Designing a minibinder against a Campylobacter DUF2695 protein

The target was a DUF2695 domain-containing protein from Campylobacter.

Target sequence: MPELGDKFMQLFEILDAQLHEHGCDHSLKLTEQILVNLGVKDVLSVLAWLEEQGGYCDCEVMLNVEQKFEYLD

Starting binder sequence: SAEIRKAMRLMMLDIMANVDEVFPKVPKHIVRELKHAIIDVLYAHLRENPDGRLSPKKIIKDVLRELRGNPNLRGLAKDVEKILRKVLKKHLN

Predicted complex (target, then binder):
């Protein structure tokens, strides 16, 4: 998934703003919608990978997964 | 602003780390449910206060109300109050 680095950075920025506006319904609803809108071809594989990293819902993606990308150039 | 959102994420992470430290023997699904209850209250307060000027007393009151209304979580409320008093003081002054 490192080849998706720019799309992950866009995901985190958009998701952060949407979580502040809407909250989390404790699913990956917002994450999935954003990935589709960014043109990710295999959204299900990305969601499965996010779950492997501790992102089982939208807020967990921001809290558990985003920090793994903290030092990408 | 992105700076306010980042500061709030750091505070949420600190709360989550304290929850994990305080409740090591609580079943994982209960800890996860607790974390979501706290995060839901925090996001609701941020929506009402987009400048990031949050009241620790009001946050604690709302979290405790949520926990006491949930049979799975009500027994954790006293320890969660201690966590919130410590972490919110650290991050919100």
């Amino acid at each position: 998934m490192p080849e998706l680095g720019d799309k992950f950075m866009q995901l985190f920025e958009i998701l952060d703003a949407q979580l502040h506006e809407h909250g989390c319904d404790h699913s990956l609803k917002l994450t999935e919608q954003i990935l589709v809108n960014l043109g990710v071809k295999d959204v299900l594989s990305v969601l499965a990978w996010l779950e492997e990293q501790g992102g089982y819902c939208d807020c967990e993606v921001m809290l558990n997964v985003e920090q793994k990308f903290e030092y990408l150039d | 602003s992105a700076e306010i959102r980042k500061a709030m994420r750091l505070m949420m992470l600190d709360i989550m780390a304290n929850v994990d430290e305080v409740f090591p023997k609580v079943p994982k699904h209960i800890v996860r449910e607790l974390k979501h209850a706290i995060i839901d209250v925090l996001y609701a307060h941020l929506r009402e206060n987009p400048d990031g000027r949050l009241s620790p007393k009001k946050i604690i009151k709302d979290v405790l109300r949520e926990l006491r209304g949930n049979p799975n979580l009500r027994g954790l409320a006293k320890d969660v109050e201690k966590i919130l008093r410590k972490v919110l003081k650290k991050h919100l002054n």

All structures and outcomes described here came from computation rather than measurement.

The first variant combined L13K in the binder's first helix with D40E and R47L in its second. Compared with the starting design, it showed a predicted loss of affinity. Originally, L13 had rested against target L63, D40 had hydrogen-bonded to target H26, and R47 had leaned on target E21. The variant could not be placed on the target with confidence, and no single substitution could be blamed. The starting design remained the template, the best design so far and the basis for the next variant.

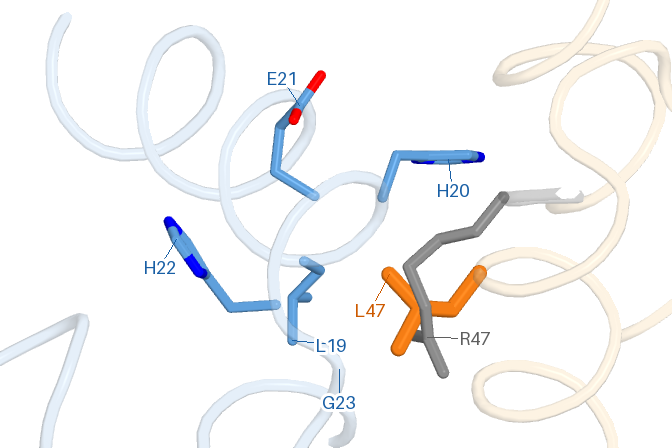
Binder substitution R47L with target L19, H20, E21, H22 and G23, showing the old side chain in gray, the new one in orange and target residues in blue. In every panel, a dashed line is a polar contact in that particular model; the text counts only contacts that most of the models share.

The R5E variant, altered in the first helix, showed reduced predicted binding. R5 had lain against target D16, A17 and H20 and formed a salt bridge with D16. No reliable complex emerged with glutamate, which probably replaced that attraction with repulsion between like charges. The template kept R5.

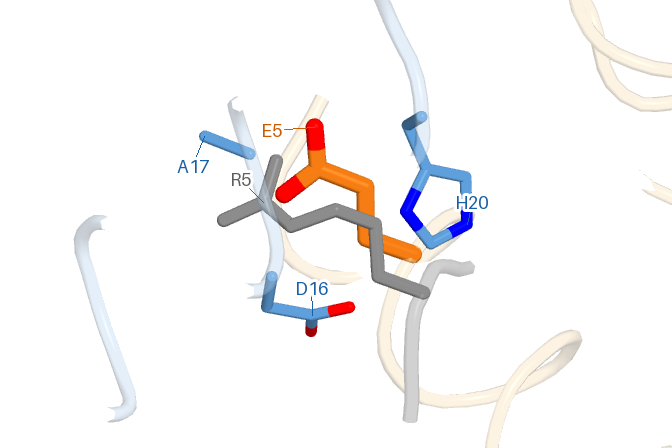
Binder substitution R5E with target D16, A17 and H20.

Binding after L13R was predicted to be stronger. Where leucine had simply packed against target L63, arginine hydrogen-bonded to the backbone of target M62 and L63, formed a salt bridge with E66 and lay against Q67. Binder M16 also gained contact with target L63. Arginine's long reach and charged, hydrogen-donating tip appeared to suit a spot offering both backbone oxygens and an acidic side chain. This variant became the template.

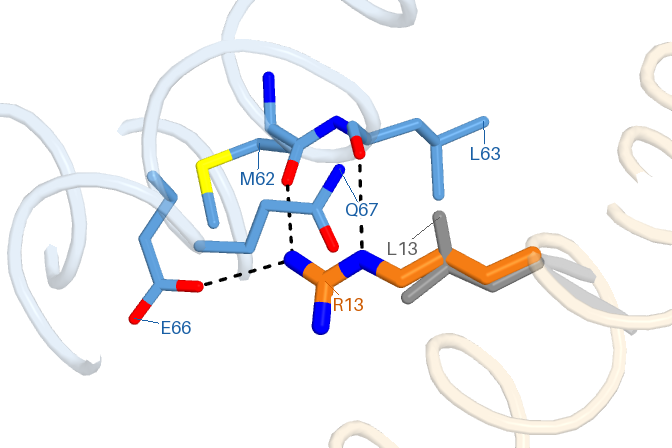
Binder substitution L13R with target M62, L63, E66 and Q67.

R5V greatly weakened predicted affinity. Valine could not reproduce the arginine's salt bridge to target D16 and was probably too short to cover A17 and H20, and the binder had no dependable placement. Since a neutral residue and an acidic one had both done harm here, losing the arginine seemed costly even without added repulsion. The substitution was dropped.

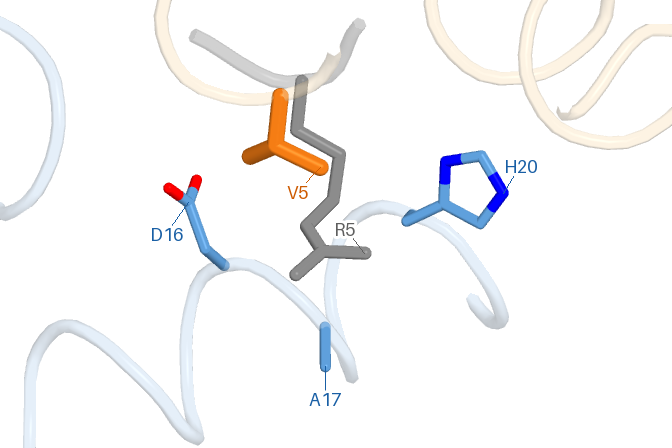
Binder substitution R5V with target D16, A17 and H20.

When E3P, H45Q and L46F were made together, modelled recognition of the target improved. Position 3 in the first helix and position 45 in the second had no lasting contact with the target before or after. At position 46, phenylalanine packed against target H20 as leucine had, while binder M16 lost its contact with target L63. An aromatic ring may have been a better partner for histidine, but the contacts did not clearly explain the gain and L46F was not tested alone. All three substitutions entered the template.

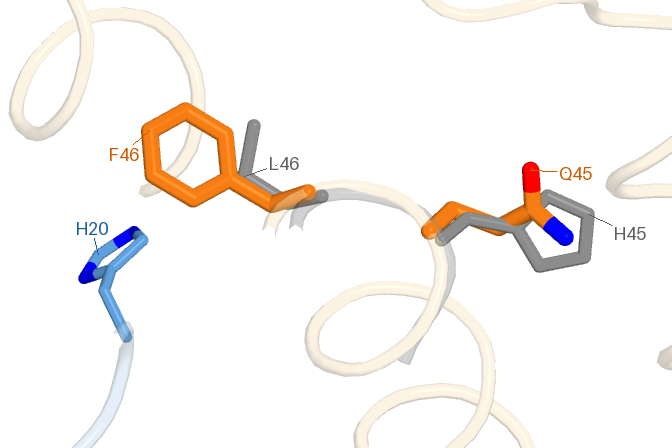
Binder substitutions L46F and H45Q with target H20.

Relative to the new template, the binder carrying D40E lost predicted affinity. Aspartate had hydrogen-bonded to H26 in a target loop. Glutamate still touched H26, but its hydrogen bond went to the backbone of target C24. The charge was unchanged, so the extra length probably carried the acidic group past its better partner. D40 was retained.

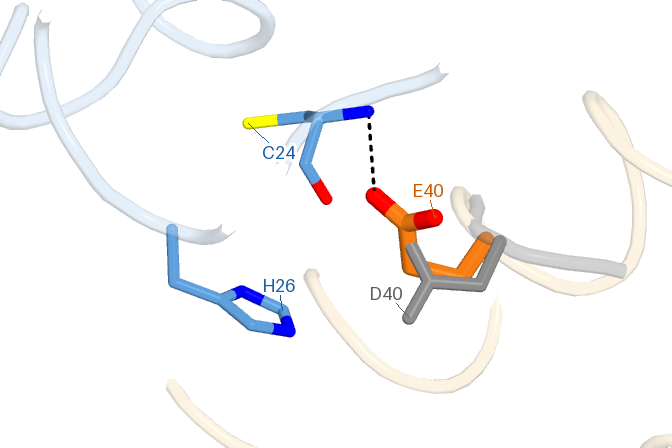
Binder substitution D40E with target C24 and H26.

The variant with R9Y, M12F and F46Q showed sharply reduced predicted binding. In the template, R9 formed salt bridges with target D16 and E66 and touched M62, while binder M12 sat against target L63 and binder F46 against target H20. The variant removed a positive charge, enlarged a hydrophobic side chain and gave up the ring at position 46. It yielded no convincing complex and was discarded, with the share of each substitution unknown.

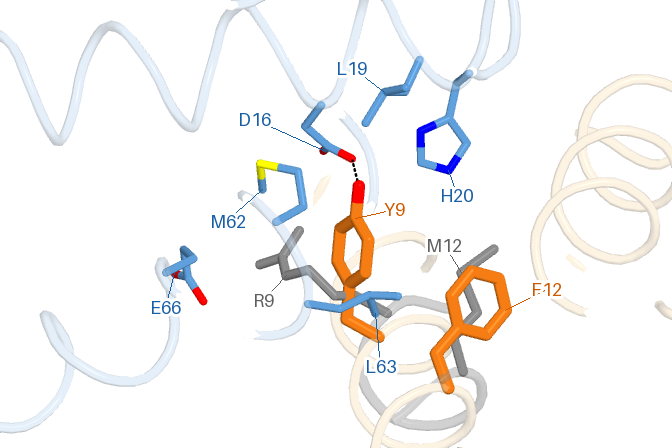
Binder substitutions R9Y and M12F with target D16, L19, H20, M62, L63 and E66.

Computed binding after H36Y, Y43H and R47K, all in the second helix, was much weaker. H36 had hydrogen-bonded to target H26 and nestled against H26 and C57, Y43 had covered target L19 and H20, and R47 had touched target E21. The variant's position on the target was uncertain. Trading ring for ring and charge for charge looked conservative, but size and hydrogen-bonding geometry probably mattered at one or more of these sites. The template stood.

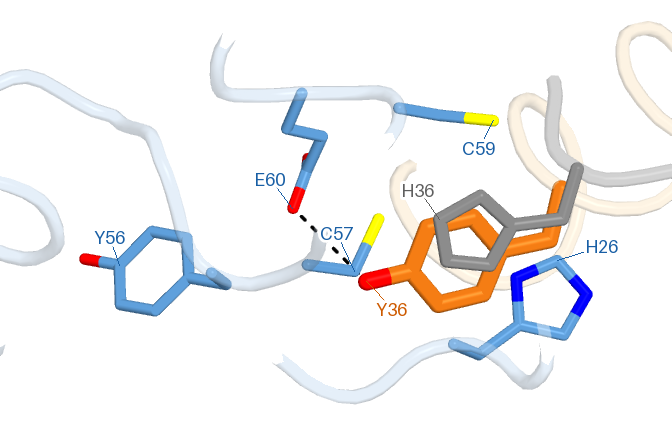
Binder substitution H36Y with target H26, Y56, C57, C59 and E60.

R32Y, earlier in the second helix, lowered predicted affinity. Tyrosine still packed against target E60 but could not keep the arginine's salt bridge to it. Nearby, binder H36 gained contact with target C59 and E60 while losing its hydrogen bond to H26. The added packing apparently did not make up for the lost polar interactions, and R32 stayed.

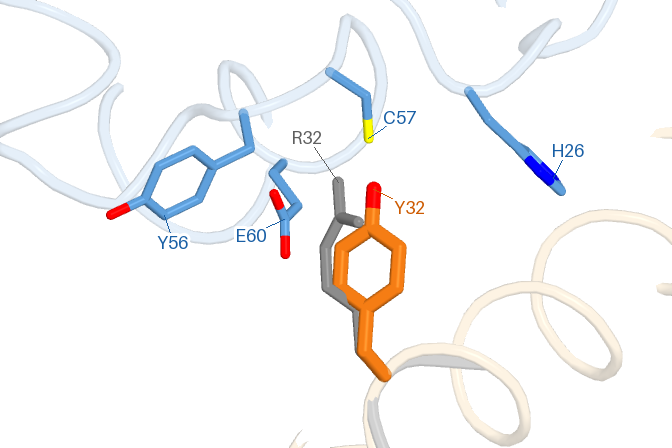
Binder substitution R32Y with target H26, Y56, C57 and E60.

With R9P in place, modelled recognition deteriorated severely. The substitution removed the side chain that had bridged to target D16 and E66 and rested on M62, and no trustworthy bound arrangement was found. Proline also lacks the backbone hydrogen that a helix needs, so it may have distorted the first helix as well as removing a charge. It was not carried forward.

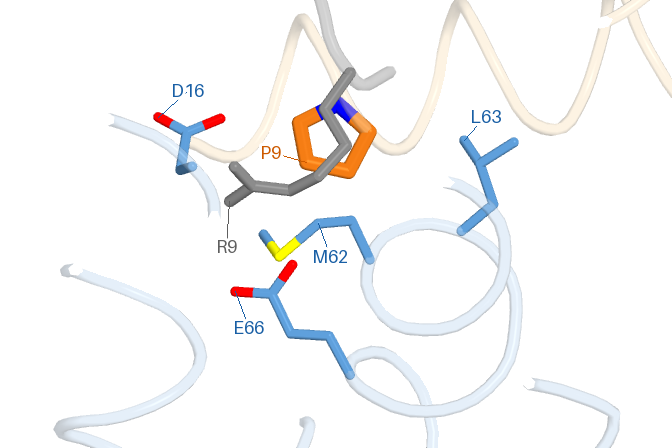
Binder substitution R9P with target D16, M62, L63 and E66.

Compared with the template, the binder carrying I39W in its second helix showed a drop in predicted affinity. Isoleucine had packed against target C59 and L63. Tryptophan kept those contacts and reached target E60, and binder Y43 now touched target C59 too. The contacts alone did not explain the loss, although a bulky, largely nonpolar ring may have been a poor neighbor for the charged E60. The template was unchanged.

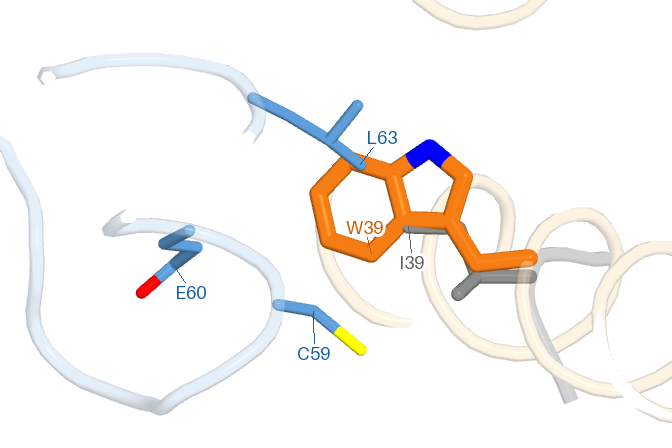
Binder substitution I39W with target C59, E60 and L63.

The variant combining R5E, R9K and R13Q showed greatly reduced binding in the prediction. These first-helix arginines had faced an acidic stretch of the target, with R5 pairing with D16, R9 with D16 and E66, and R13 by now with E66 and E70. The substitutions reversed one charge, put another on a shorter side chain and removed the third. No well-defined complex resulted, plausibly because the charges of the two surfaces no longer matched. The arginines were kept.

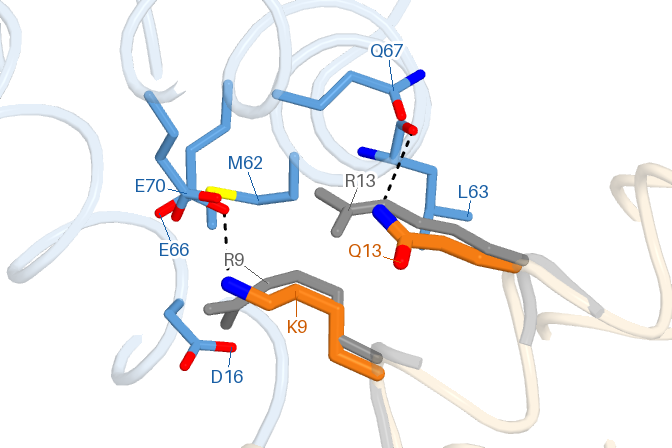
Binder substitutions R13Q and R9K with target D16, M62, L63, E66, Q67 and E70.

Binding after R32K, Y43H and F46Q was predicted to be far weaker. R32 had paired with target E60, Y43 had packed against target L19 and H20, and F46 had also met H20. Lysine preserved the charge, but histidine and glutamine offered less nonpolar surface, which may have undermined the packing around target H20. With no secure placement of the binder and several changes at once, the cause stayed open. The variant was set aside.

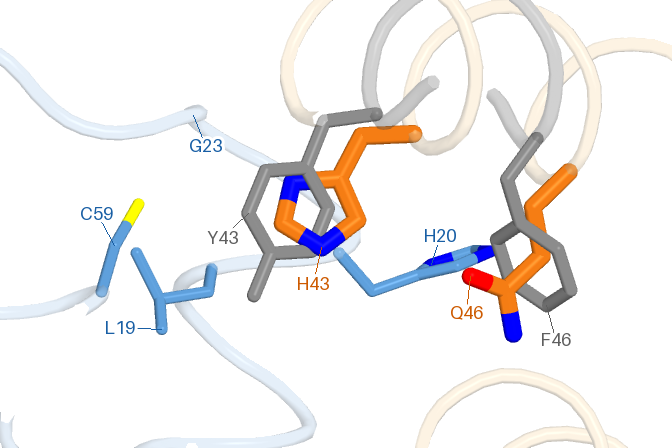
Binder substitutions Y43H and F46Q with target L19, H20, G23 and C59.

Y43Q on its own cut predicted affinity sharply. The tyrosine's packing against target L19 and H20 disappeared, and glutamine only grazed target C24 and C59. The effects spread, as binder R5 lost contact with target A17, R9 lost its salt bridge to target E66, and R47 left target E21. A new salt bridge between binder K6 and target E70 did not compensate. The tyrosine ring seemed to help seat the whole binder, and it remained in the template.

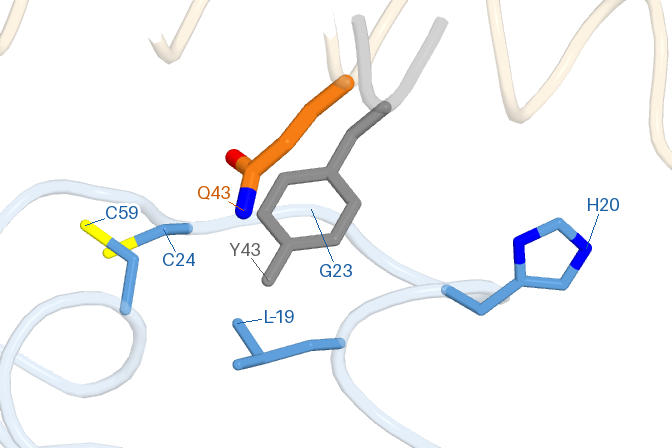
Binder substitution Y43Q with target L19, H20, G23, C24 and C59.

When A2K, M8N and I39R were introduced together, predicted recognition improved greatly. In the first helix, A2 had made no consistent contact, whereas lysine formed a salt bridge with target E13. M8 had only brushed target H20, whereas asparagine hydrogen-bonded to it. In the second helix, R39 kept the isoleucine's contact with target C59, gave up L63 and formed a salt bridge with E60, something tryptophan could not offer.

Elsewhere, binder R9 gained a salt bridge to target E70, and binder D40 and Y43 gained packing against target H26 and C59 respectively, although H36 lost its hydrogen bond to target H26. Each substitution supplied a plausible polar partner for the target, so none could take the credit alone. All three were carried into the template.

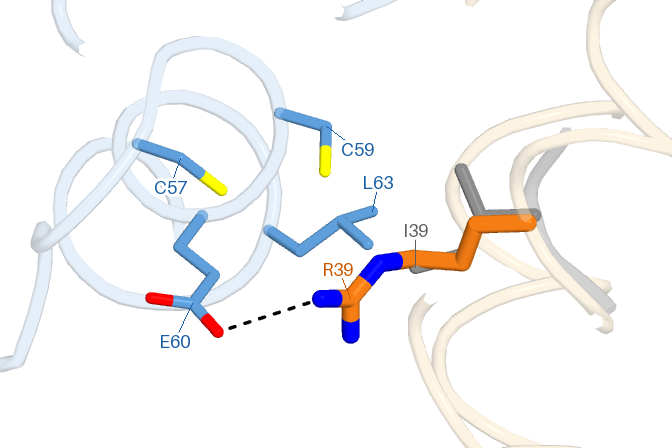
Binder substitution I39R with target C57, C59, E60 and L63.

Against that template, the binder carrying R13Q, R39H and F46L showed a large loss of predicted affinity. R13 had engaged the backbone of target M62 and L63 along with the acids E66 and E70, R39 had paired with target E60, and F46 had rested on target H20. The variant could not be positioned reliably. Glutamine and a mostly neutral histidine were unlikely to sustain those salt bridges, though the return to leucine may also have contributed. None of the three was kept.

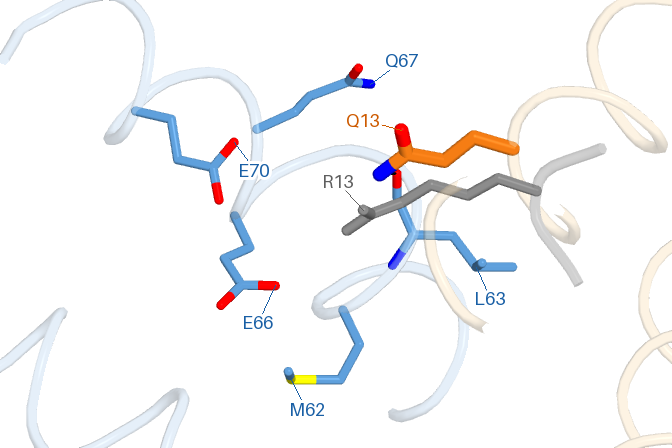
Binder substitution R13Q with target M62, L63, E66, Q67 and E70.

The best design overall carried A2K, E3P, M8N, L13R, I39R, H45Q and L46F. It was predicted to bind far better than the starting design, and its interface was modelled with confidence.

Final binder sequence: SKPIRKANRLMMRDIMANVDEVFPKVPKHIVRELKHAIRDVLYAQFRENPDGRLSPKKIIKDVLRELRGNPNLRGLAKDVEKILRKVLKKHLN

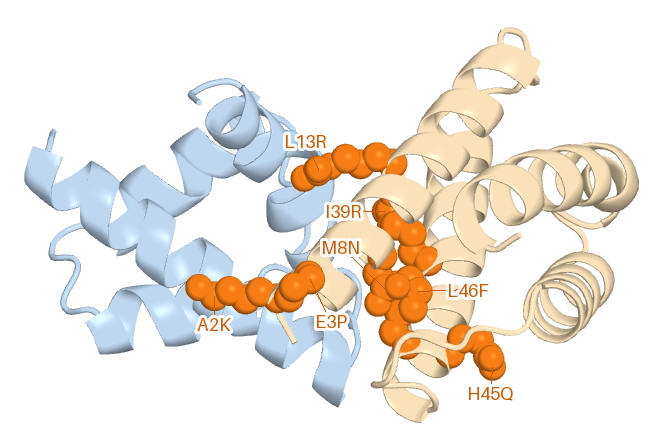
The whole final complex, with the target in pale blue, the binder in pale orange and the side chains that differ from the start as orange spheres.

The predictions favored a binder that met this target's acidic residues with long, positively charged side chains. On the first helix, that meant R5 facing target D16, R9 spanning target D16, E66 and E70, and R13 reaching target E66, E70 and the backbone of M62 and L63. On the second, it meant R32 paired with target E60. Single substitutions supported each of these arginines. K2 near target E13, N8 hydrogen-bonding to target H20 and R39 beside target E60 were favored as a group.

Alongside the charges, the predictions favored tyrosine at binder position 43, against target L19 and H20, and the short aspartate at position 40 for target H26. The best design also set F46 against target H20, M12 against target L63, H36 against target H26 and C57, and R47 against target E21, though none of those positions was varied alone. The changes to avoid, by the same predictions, were removing or reversing the interface's positive charges, putting proline at position 9, lengthening D40, trading the ring of Y43 for glutamine, and placing bulky aromatic residues at positions 32 or 39, where target E60 appeared better served by a positive charge.